# Tuning a nanobody against a Methanosarcina caspase-domain protein

The target, a peptidase C14 caspase domain-containing protein from Methanosarcina (possibly a single domain of it): MTGKRVGLVIGNNYPDSDKQLRFAVADALAMKEVLLNKDICGFDEVEESIDDTLLDARIKIEKILKNANRDDLVFIYFSGHGKKHLDNGLRLLFKDAREDYPLATSLNFDYINRCMKYPSLKSVIT

The starting nanobody: QVQLVESGGGLVQAGGSLRLSCAASRRTLEFVAVAWFRQAPGKEREFVAKILPVIGITTYGDSVKGRFTISRDKGKNTVYLQMDSLKPEDTAVYYCAARYTATPSDGPSAYDYWGQGTQVTVSS

Computed backbone of the complex, before any changes:
Amino acid sequence: MTGKRVGLVIGNNYPDSDKQLRFAVADALAMKEVLLNKDICGFDEVEESIDDTLLDARIKIEKILKNANRDDLVFIYFSGHGKKHLDNGLRLLFKDAREDYPLATSLNFDYINRCMKYPSLKSVIT
Amino acid sequence: QVQLVESGGGLVQAGGSLRLSCAASRRTLEFVAVAWFRQAPGKEREFVAKILPVIGITTYGDSVKGRFTISRDKGKNTVYLQMDSLKPEDTAVYYCAARYTATPSDGPSAYDYWGQGTQVTVSS
Repeated sequence: MTGKRVGLVIGNNYPDSDKQLRFAVADALAMKEVLLNKDICGFDEVEESIDDTLLDARIKIEKILKNANRDDLVFIYFSGHGKKHLDNGLRLLFKDAREDYPLATSLNFDYINRCMKYPSLKSVIT
Repeated sequence: QVQLVESGGGLVQAGGSLRLSCAASRRTLEFVAVAWFRQAPGKEREFVAKILPVIGITTYGDSVKGRFTISRDKGKNTVYLQMDSLKPEDTAVYYCAARYTATPSDGPSAYDYWGQGTQVTVSS
């Protein structure tokens, strides 16, 4: 295998919100540990996005995609709230999500799929 | 702050079994990992077992693999170490430890929170 295995784990507990989760950050970080374990997944690099704003998370996603070579495997893992919209698919929520501007302040899961140009593993937990 | 309290230690004959408990002040699913370490007199702390509570994956030290089982009460604050086929060399103080961080290493320096320990003595 000539390419690298690189990952980004995204964990959102929303600590300042009444929709706070208790386990999503631990879930994402446990996934990172499993990905880095040489006896399990053996990933070369795994980055974290923990309770980030939408913008900071988008930057990390763009960075991992931009820096990946043709033969690399990119794996992006999300643990947190997601919301299904009839015409706009699954929207991933970050700590700065707004109910009055739900499309502008959430991440379109399908957008990540359209930006991928080689096989990768993806996971969304709602 | 996070508090960990071990219990269930004691004296047992070789070949016997013992079950240790680690009660945390928080639900175990909040930790990235919960682990057991042990320390025999004059020796450094040795990794025994680890569980990643959210996903349930377990890891064991070579000297205990196949004999010890780590588990947790799902949605609760307790982790267990079932110790079977005990040997005199398993005699040690057993410590529970927990961390909120991911790490590729199971060394003691990776763990931020520790219990006071519970003595296990295995007689010949």

The site combines two target loop residues, R22 and F23, with a helical surface formed by A26, D27, L29, A30, K32, E33, V34 and L36. All structures and binding effects described here come from computation, not from laboratory measurement.

Each variant is built on, and compared with, the best design so far, called the reference. Substitutions are always in the nanobody, whose residues are numbered sequentially rather than by an antibody scheme.

## 1. P104T

Problem: What happens when threonine replaces a proline in CDR3?

Solution: P104T is predicted to be advantageous and becomes the reference. P104 has no consistent contact with the target, whereas T104 rests against target L36. Binder D106 also no longer sits near target E33, a pairing of two negative charges. Removing the proline ring may let the loop settle differently, adding a nonpolar contact while easing repulsion.

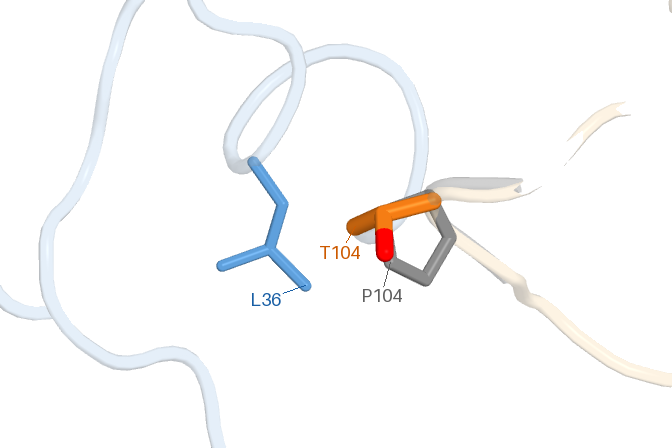
P104T beside target L36, with the old side chain in gray, the new one in orange and target residues in blue. Throughout, dashed lines are the polar contacts of just the one model drawn; some don't hold up in repeat predictions, and the text doesn't count them.

## 2. R27L + E30L

Problem: How does the design fare with leucines in place of two charged CDR1 residues?

Solution: The predicted effect is strongly negative, so the reference stays. Binder R27 and E30 both lie against target F23, with R27 also near the similarly charged target R22. Leucine might seem a natural partner for an aromatic ring, but the variant cannot be placed reliably on the target. The loss cannot be assigned to either substitution alone.

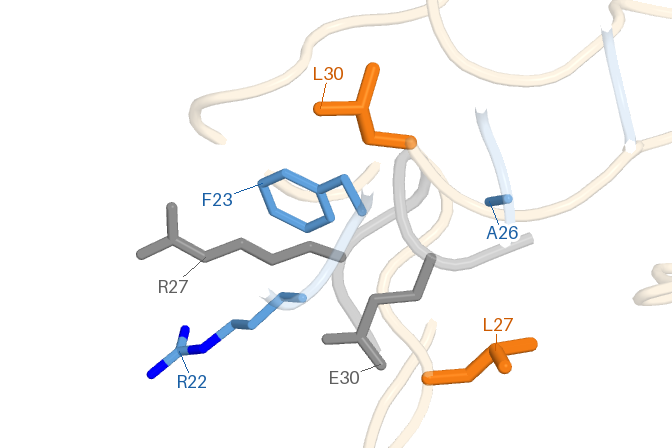
R27L + E30L laid onto the earlier design's pose, with target R22, F23 and A26.

## 3. V54P

Problem: What does a proline do at position 54 of CDR2?

Solution: V54P brings a large predicted loss and is dropped. Binder V54 nestles against target A26 and D27, while the proline variant has no dependable binding pose. Proline restricts the backbone and removes its amide hydrogen, so it may distort the loop that meets this end of the helix.

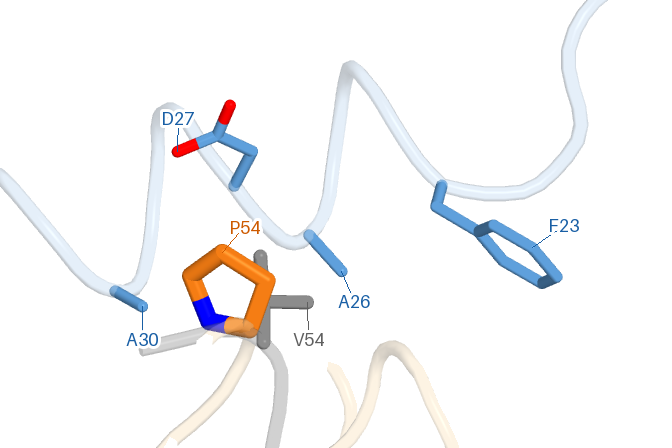
V54P overlaid on the earlier design's pose, with target F23, A26, D27 and A30.

## 4. A102N

Problem: How does asparagine compare with alanine at position 102 of CDR3?

Solution: A102N is computed to be highly unfavorable, and alanine stays. The methyl group of binder A102 sits against target L29 and K32. With asparagine, the model finds no convincing placement for the nanobody. The larger amide side chain probably lacks room this close to the helix.

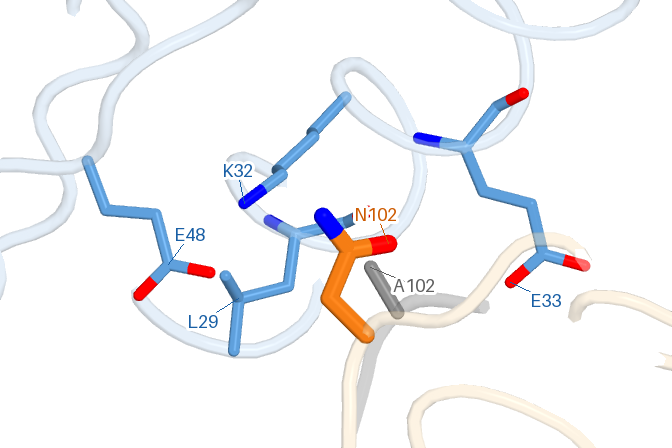
A102N superimposed on the earlier design's pose, with target L29, K32, E33 and E48.

## 5. T28I + T103S

Problem: What follows from swapping a CDR1 threonine for isoleucine and a CDR3 threonine for serine?

Solution: The pair outperforms the reference in silico and is carried forward alongside P104T. Binder position 28 makes no lasting target contact as either residue, and S103 keeps the backbone hydrogen bond that T103 makes to target E33. Elsewhere, binder V32 gains a contact with target A30. That suggests a subtle reseating of the nanobody, though neither substitution can be credited separately.

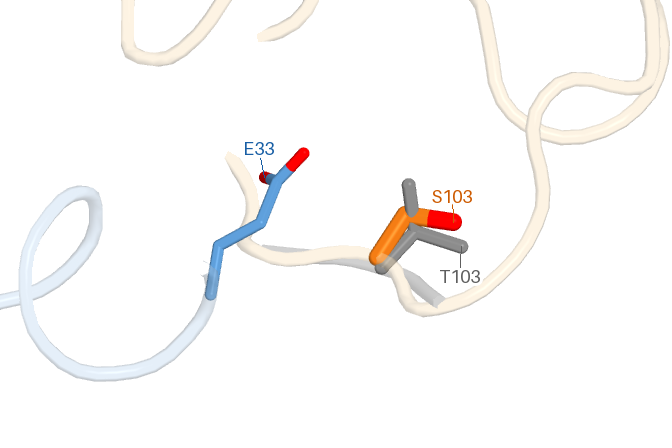
T103S shown with target E33.

## 6. V32I

Problem: What does one extra carbon do at position 32 of CDR1?

Solution: V32I is predicted to be severely damaging and is set aside. Binder V32 touches target L29 and A30. Isoleucine keeps L29 but trades A30 for A26, and binder L52 loses its own contact with A30. The likely reading is a tight fit, in which even a little extra bulk displaces neighbors from the helix.

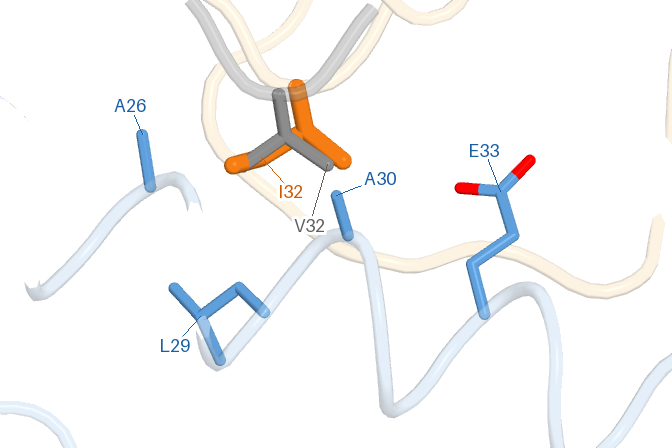
V32I among target A26, L29, A30 and E33.

## 7. I55L + Y100L

Problem: How do leucines perform at position 55 of CDR2 and position 100 of CDR3 together?

Solution: The pair is predicted to be tolerated, with no real gain, so the reference is unchanged. Binder L55 leans on target A30 just as I55 does. Position 100 only grazes target L29, whether it holds tyrosine or leucine. Similar contacts fit the similar outcome.

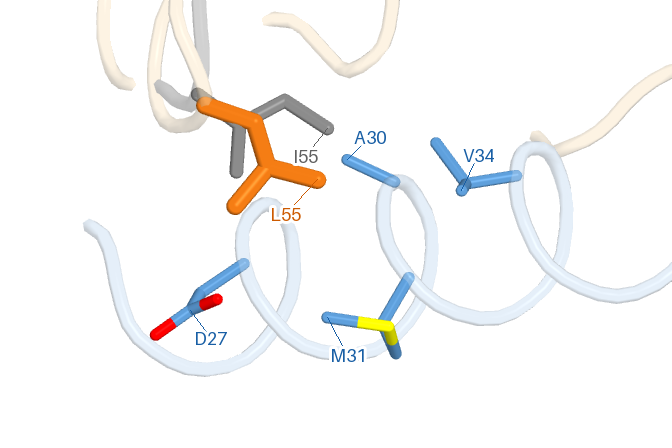
I55L with target D27, A30, M31 and V34.

## 8. L52N + R99N

Problem: What is the effect of asparagine at both position 52 of CDR2 and position 99 of CDR3?

Solution: The variant underperforms badly in silico and is discarded. In the reference, binder L52 lies across target A30 and E33, and binder R99 forms a salt bridge with E33. The substitutions remove a hydrophobic side chain and a positive charge at once, and no reliable pose remains. This pair alone cannot show which matters more.

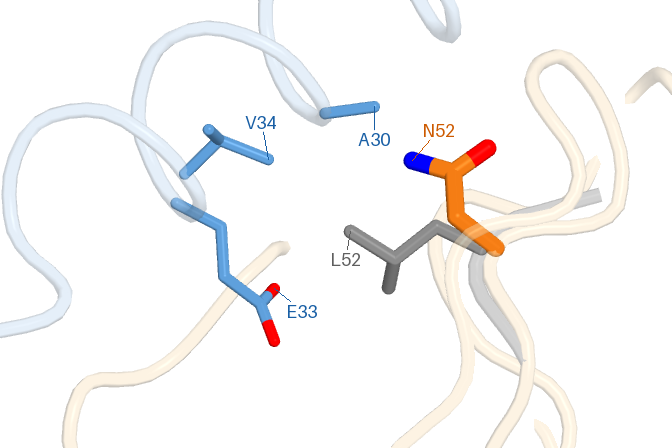
L52N laid onto the earlier design's pose, with target A30, E33 and V34.

## 9. E30V + A102G

Problem: What happens with valine at position 30 of CDR1 and glycine at position 102 of CDR3?

Solution: The result is a large predicted loss, and neither substitution is kept. In the current reference, binder E30 forms a salt bridge with target R22 and touches F23. Valine retains only the F23 contact. Binder A102 now rests on target K32 and E33, whereas glycine merely brushes E33. The missing charge pair, the missing methyl group or both could be responsible.

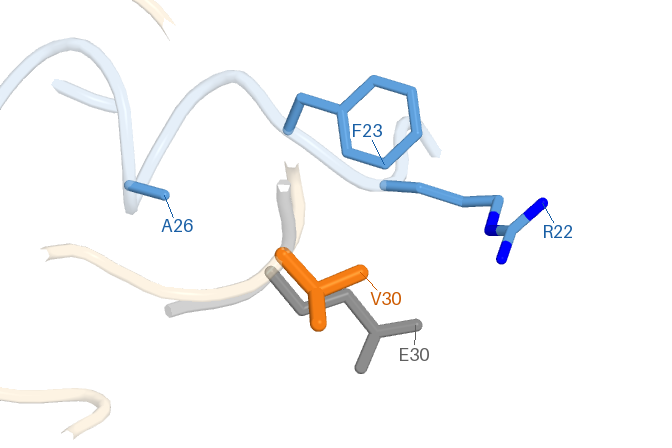
E30V next to target R22, F23 and A26.

## 10. I55L

Problem: What does the CDR2 leucine at position 55 do by itself?

Solution: The predicted effect is neutral, and I55 stays. Binder L55 preserves the contact with target A30 and also reaches M31, without a discernible benefit. This spot seems to accept either branching pattern of a medium-sized hydrophobic side chain.

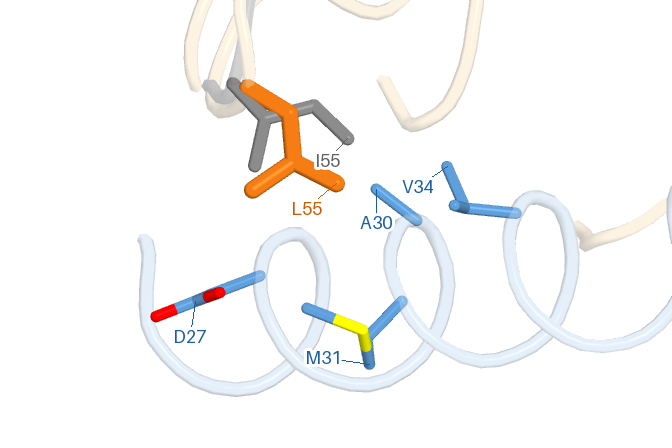
I55L alongside target D27, A30, M31 and V34.

## 11. A102S

Problem: How does serine compare with alanine at position 102 of CDR3?

Solution: A102S is predicted to be tolerated but does not displace the reference. Binder S102 keeps the contact with target K32, gives up the one with E33 and forms a hydrogen bond to the backbone of target L29. The exchange appears roughly even. Set beside A102N, it suggests that this position accepts polarity if the side chain stays small.

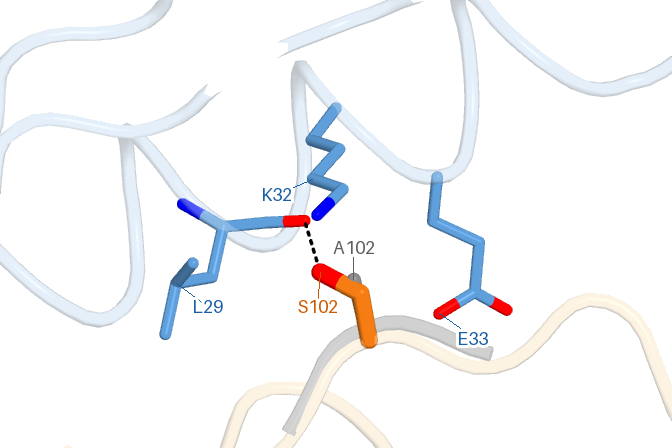
A102S with target L29, K32 and E33.

## 12. Y100L

Problem: What does replacing the CDR3 tyrosine at position 100 do on its own?

Solution: Y100L performs about as well as the reference in silico and is not adopted. Both side chains make only glancing contact with target L29, so the aromatic ring probably contributes little. Two contacts elsewhere disappear, binder L52 with target A30 and binder I57 with target V34, yet the outcome hardly moves. A lost contact does not always carry a predicted cost.

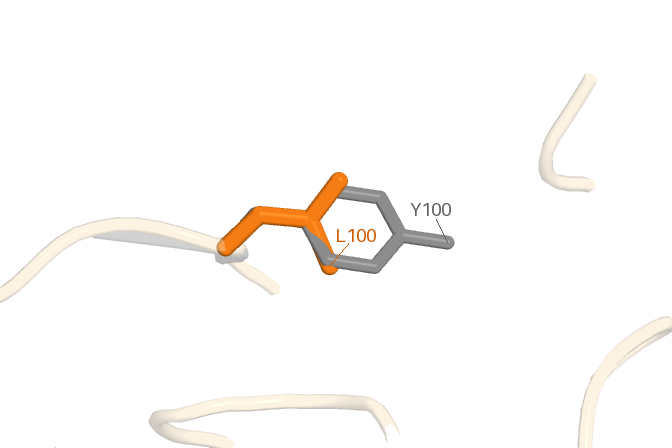
Y100L, with no target residue near enough to be drawn.

## 13. A110V

Problem: How does the design respond to valine at position 110, late in CDR3?

Solution: A110V is computed to be neutral, leaving the reference in place. Neither alanine nor valine engages the target consistently, which probably explains the indifference. Binder A102 picks up a contact with target L29, to no evident advantage.

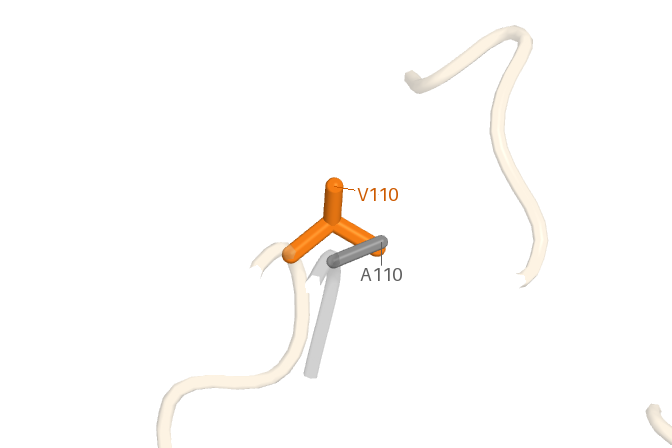
A110V, which has no target residue close enough to show.

## 14. L52M + I55L

Problem: What comes of combining methionine at position 52 with leucine at position 55 in CDR2?

Solution: The predicted effect is negative, and the variant is dropped. Binder M52 keeps target A30 and E33 and extends to V34, while L55 stays on A30. However, binder D106 again lies near the negatively charged target E33. Since I55L alone is neutral, methionine is the likelier cause, although it is not tested separately. Its longer, more flexible chain may fit less well despite the extra reach.

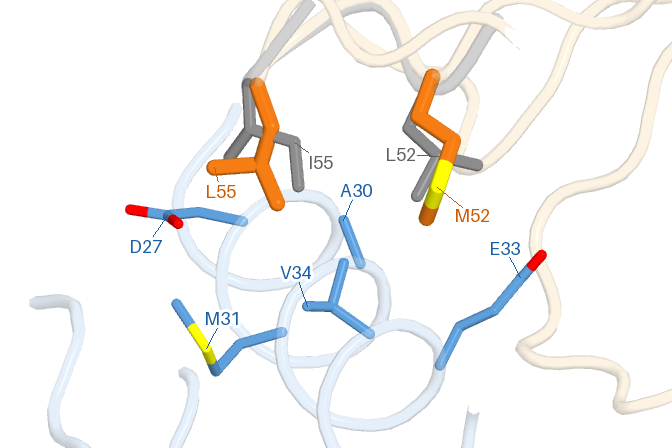
L52M + I55L with target D27, A30, M31, E33 and V34.

## 15. L52G

Problem: What happens when position 52 of CDR2 has no side chain?

Solution: L52G is computed to be very unfavorable, so leucine stays. Glycine offers nothing to replace the packing of binder L52 against target A30 and E33, and the variant yields no trustworthy pose. It probably leaves a gap in the interface and may also loosen the loop.

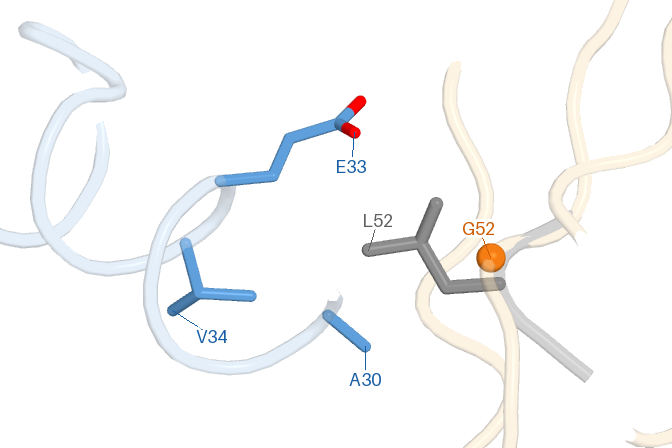
L52G overlaid on the earlier design's pose, with target A30, E33 and V34.

## 16. L52N

Problem: How does asparagine at position 52 fare when R99 is left in place?

Solution: L52N alone produces a large predicted loss and is not kept. Once more, the nanobody cannot be positioned with confidence. Asparagine is near leucine in size, but its polar amide is a poor partner for the methyl group of target A30. Together with glycine and methionine, it suggests that this position needs both hydrophobicity and a suitable shape.

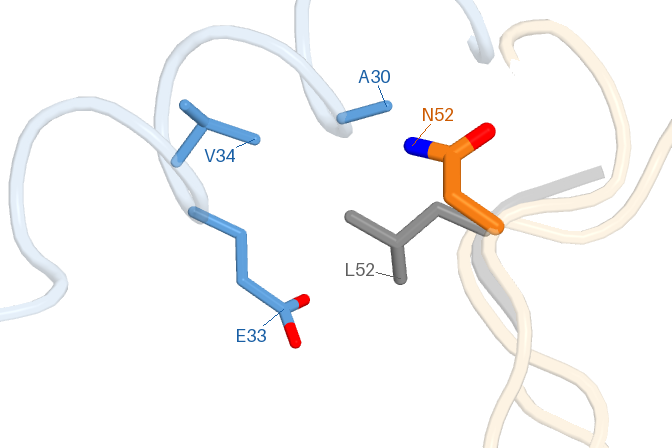
L52N superimposed on the earlier design's pose, with target A30, E33 and V34.

## 17. R99N

Problem: How does asparagine at position 99 of CDR3 fare when L52 is left in place?

Solution: R99N is predicted to be highly damaging, and the reference stands. Asparagine is shorter than arginine and uncharged, so it cannot reproduce the salt bridge to target E33, and no credible pose emerges. Binder K50, which also pairs with E33 in the reference, apparently cannot compensate. Each half of L52N + R99N is therefore enough to cause a large predicted loss.

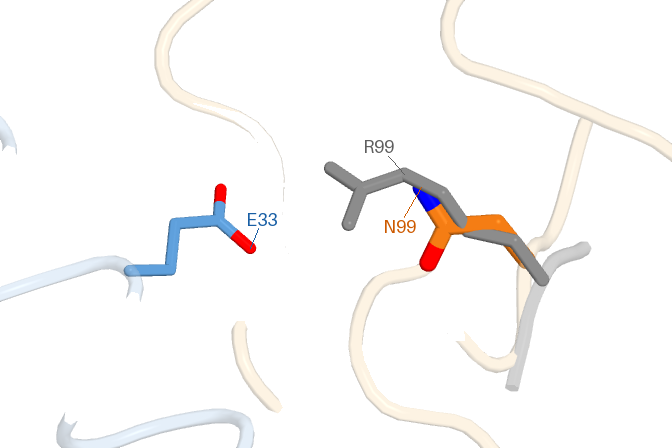
R99N shown with target E33.

## 18. I55P + S103D

Problem: What is the effect of proline at position 55 of CDR2 with aspartate at position 103 of CDR3?

Solution: The pair falls far below the reference in silico and is discarded. Binder P55 still touches target A30, and D103 keeps the backbone hydrogen bond to target E33, but binder L52 loses A30. That loss is tolerated in Y100L, so the contacts explain little. Proline may strain CDR2, or aspartate may be repelled by E33, and the two effects cannot be separated.

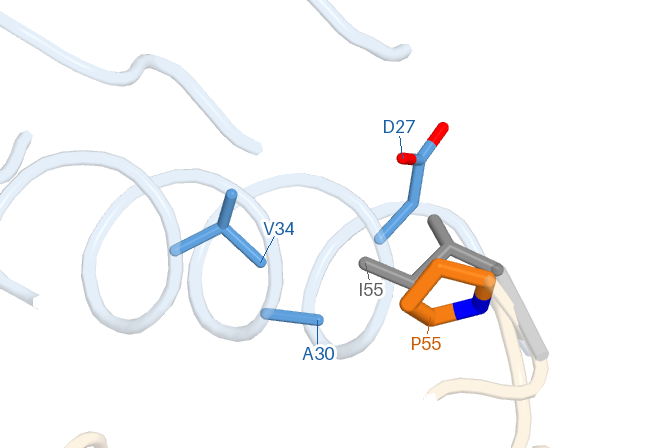
I55P with target D27, A30 and V34.

## The resulting design

The best design is variant 5, which carries T28I + T103S + P104T. It far outperforms the starting nanobody in silico, and its interface is predicted with confidence.

Its sequence: QVQLVESGGGLVQAGGSLRLSCAASRRILEFVAVAWFRQAPGKEREFVAKILPVIGITTYGDSVKGRFTISRDKGKNTVYLQMDSLKPEDTAVYYCAARYTASTSDGPSAYDYWGQGTQVTVSS

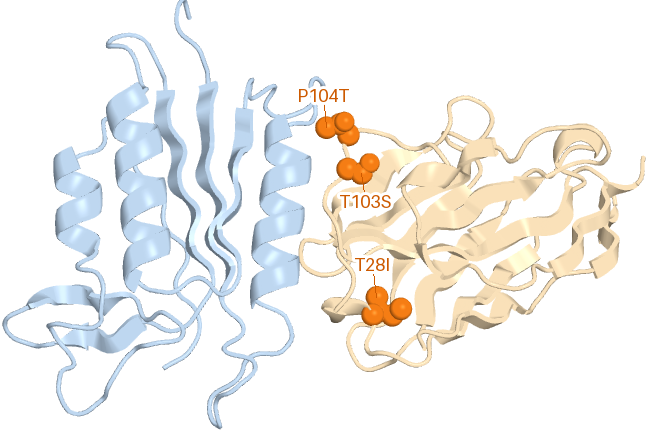
The whole final complex, with the target in pale blue, the binder in pale orange and the side chains that differ from the start as orange spheres.

## What this target wants from a binder

The predictions favor positive charge around target E33. Binder K50 and R99 both form salt bridges with it, and S103 adds a backbone hydrogen bond. Of these, R99 has direct support from a single substitution.

Along the helix, they favor closely fitted hydrophobic side chains: binder V32 against target L29 and A30, L52 against A30 and E33, and V54 against A26 and D27. Binder position 55 takes isoleucine or leucine, and I57 covers target V34. Position 102 is best kept small, as alanine or serine, and threonine beats proline at 104, where it reaches target L36. Positions 100 and 110 accept the substitutions tried.

At the target loop, binder R27, L29 and E30 gather around F23, and E30 pairs with target R22. Both variants that remove the E30 charge fare badly, though each carries a second substitution.

The predictions argue against extra bulk at binder positions 32 and 102, glycine or asparagine at 52, proline at 54 and losing the arginine at 99. With less certainty, they also discourage methionine at 52, proline at 55 and acidic side chains near target E33.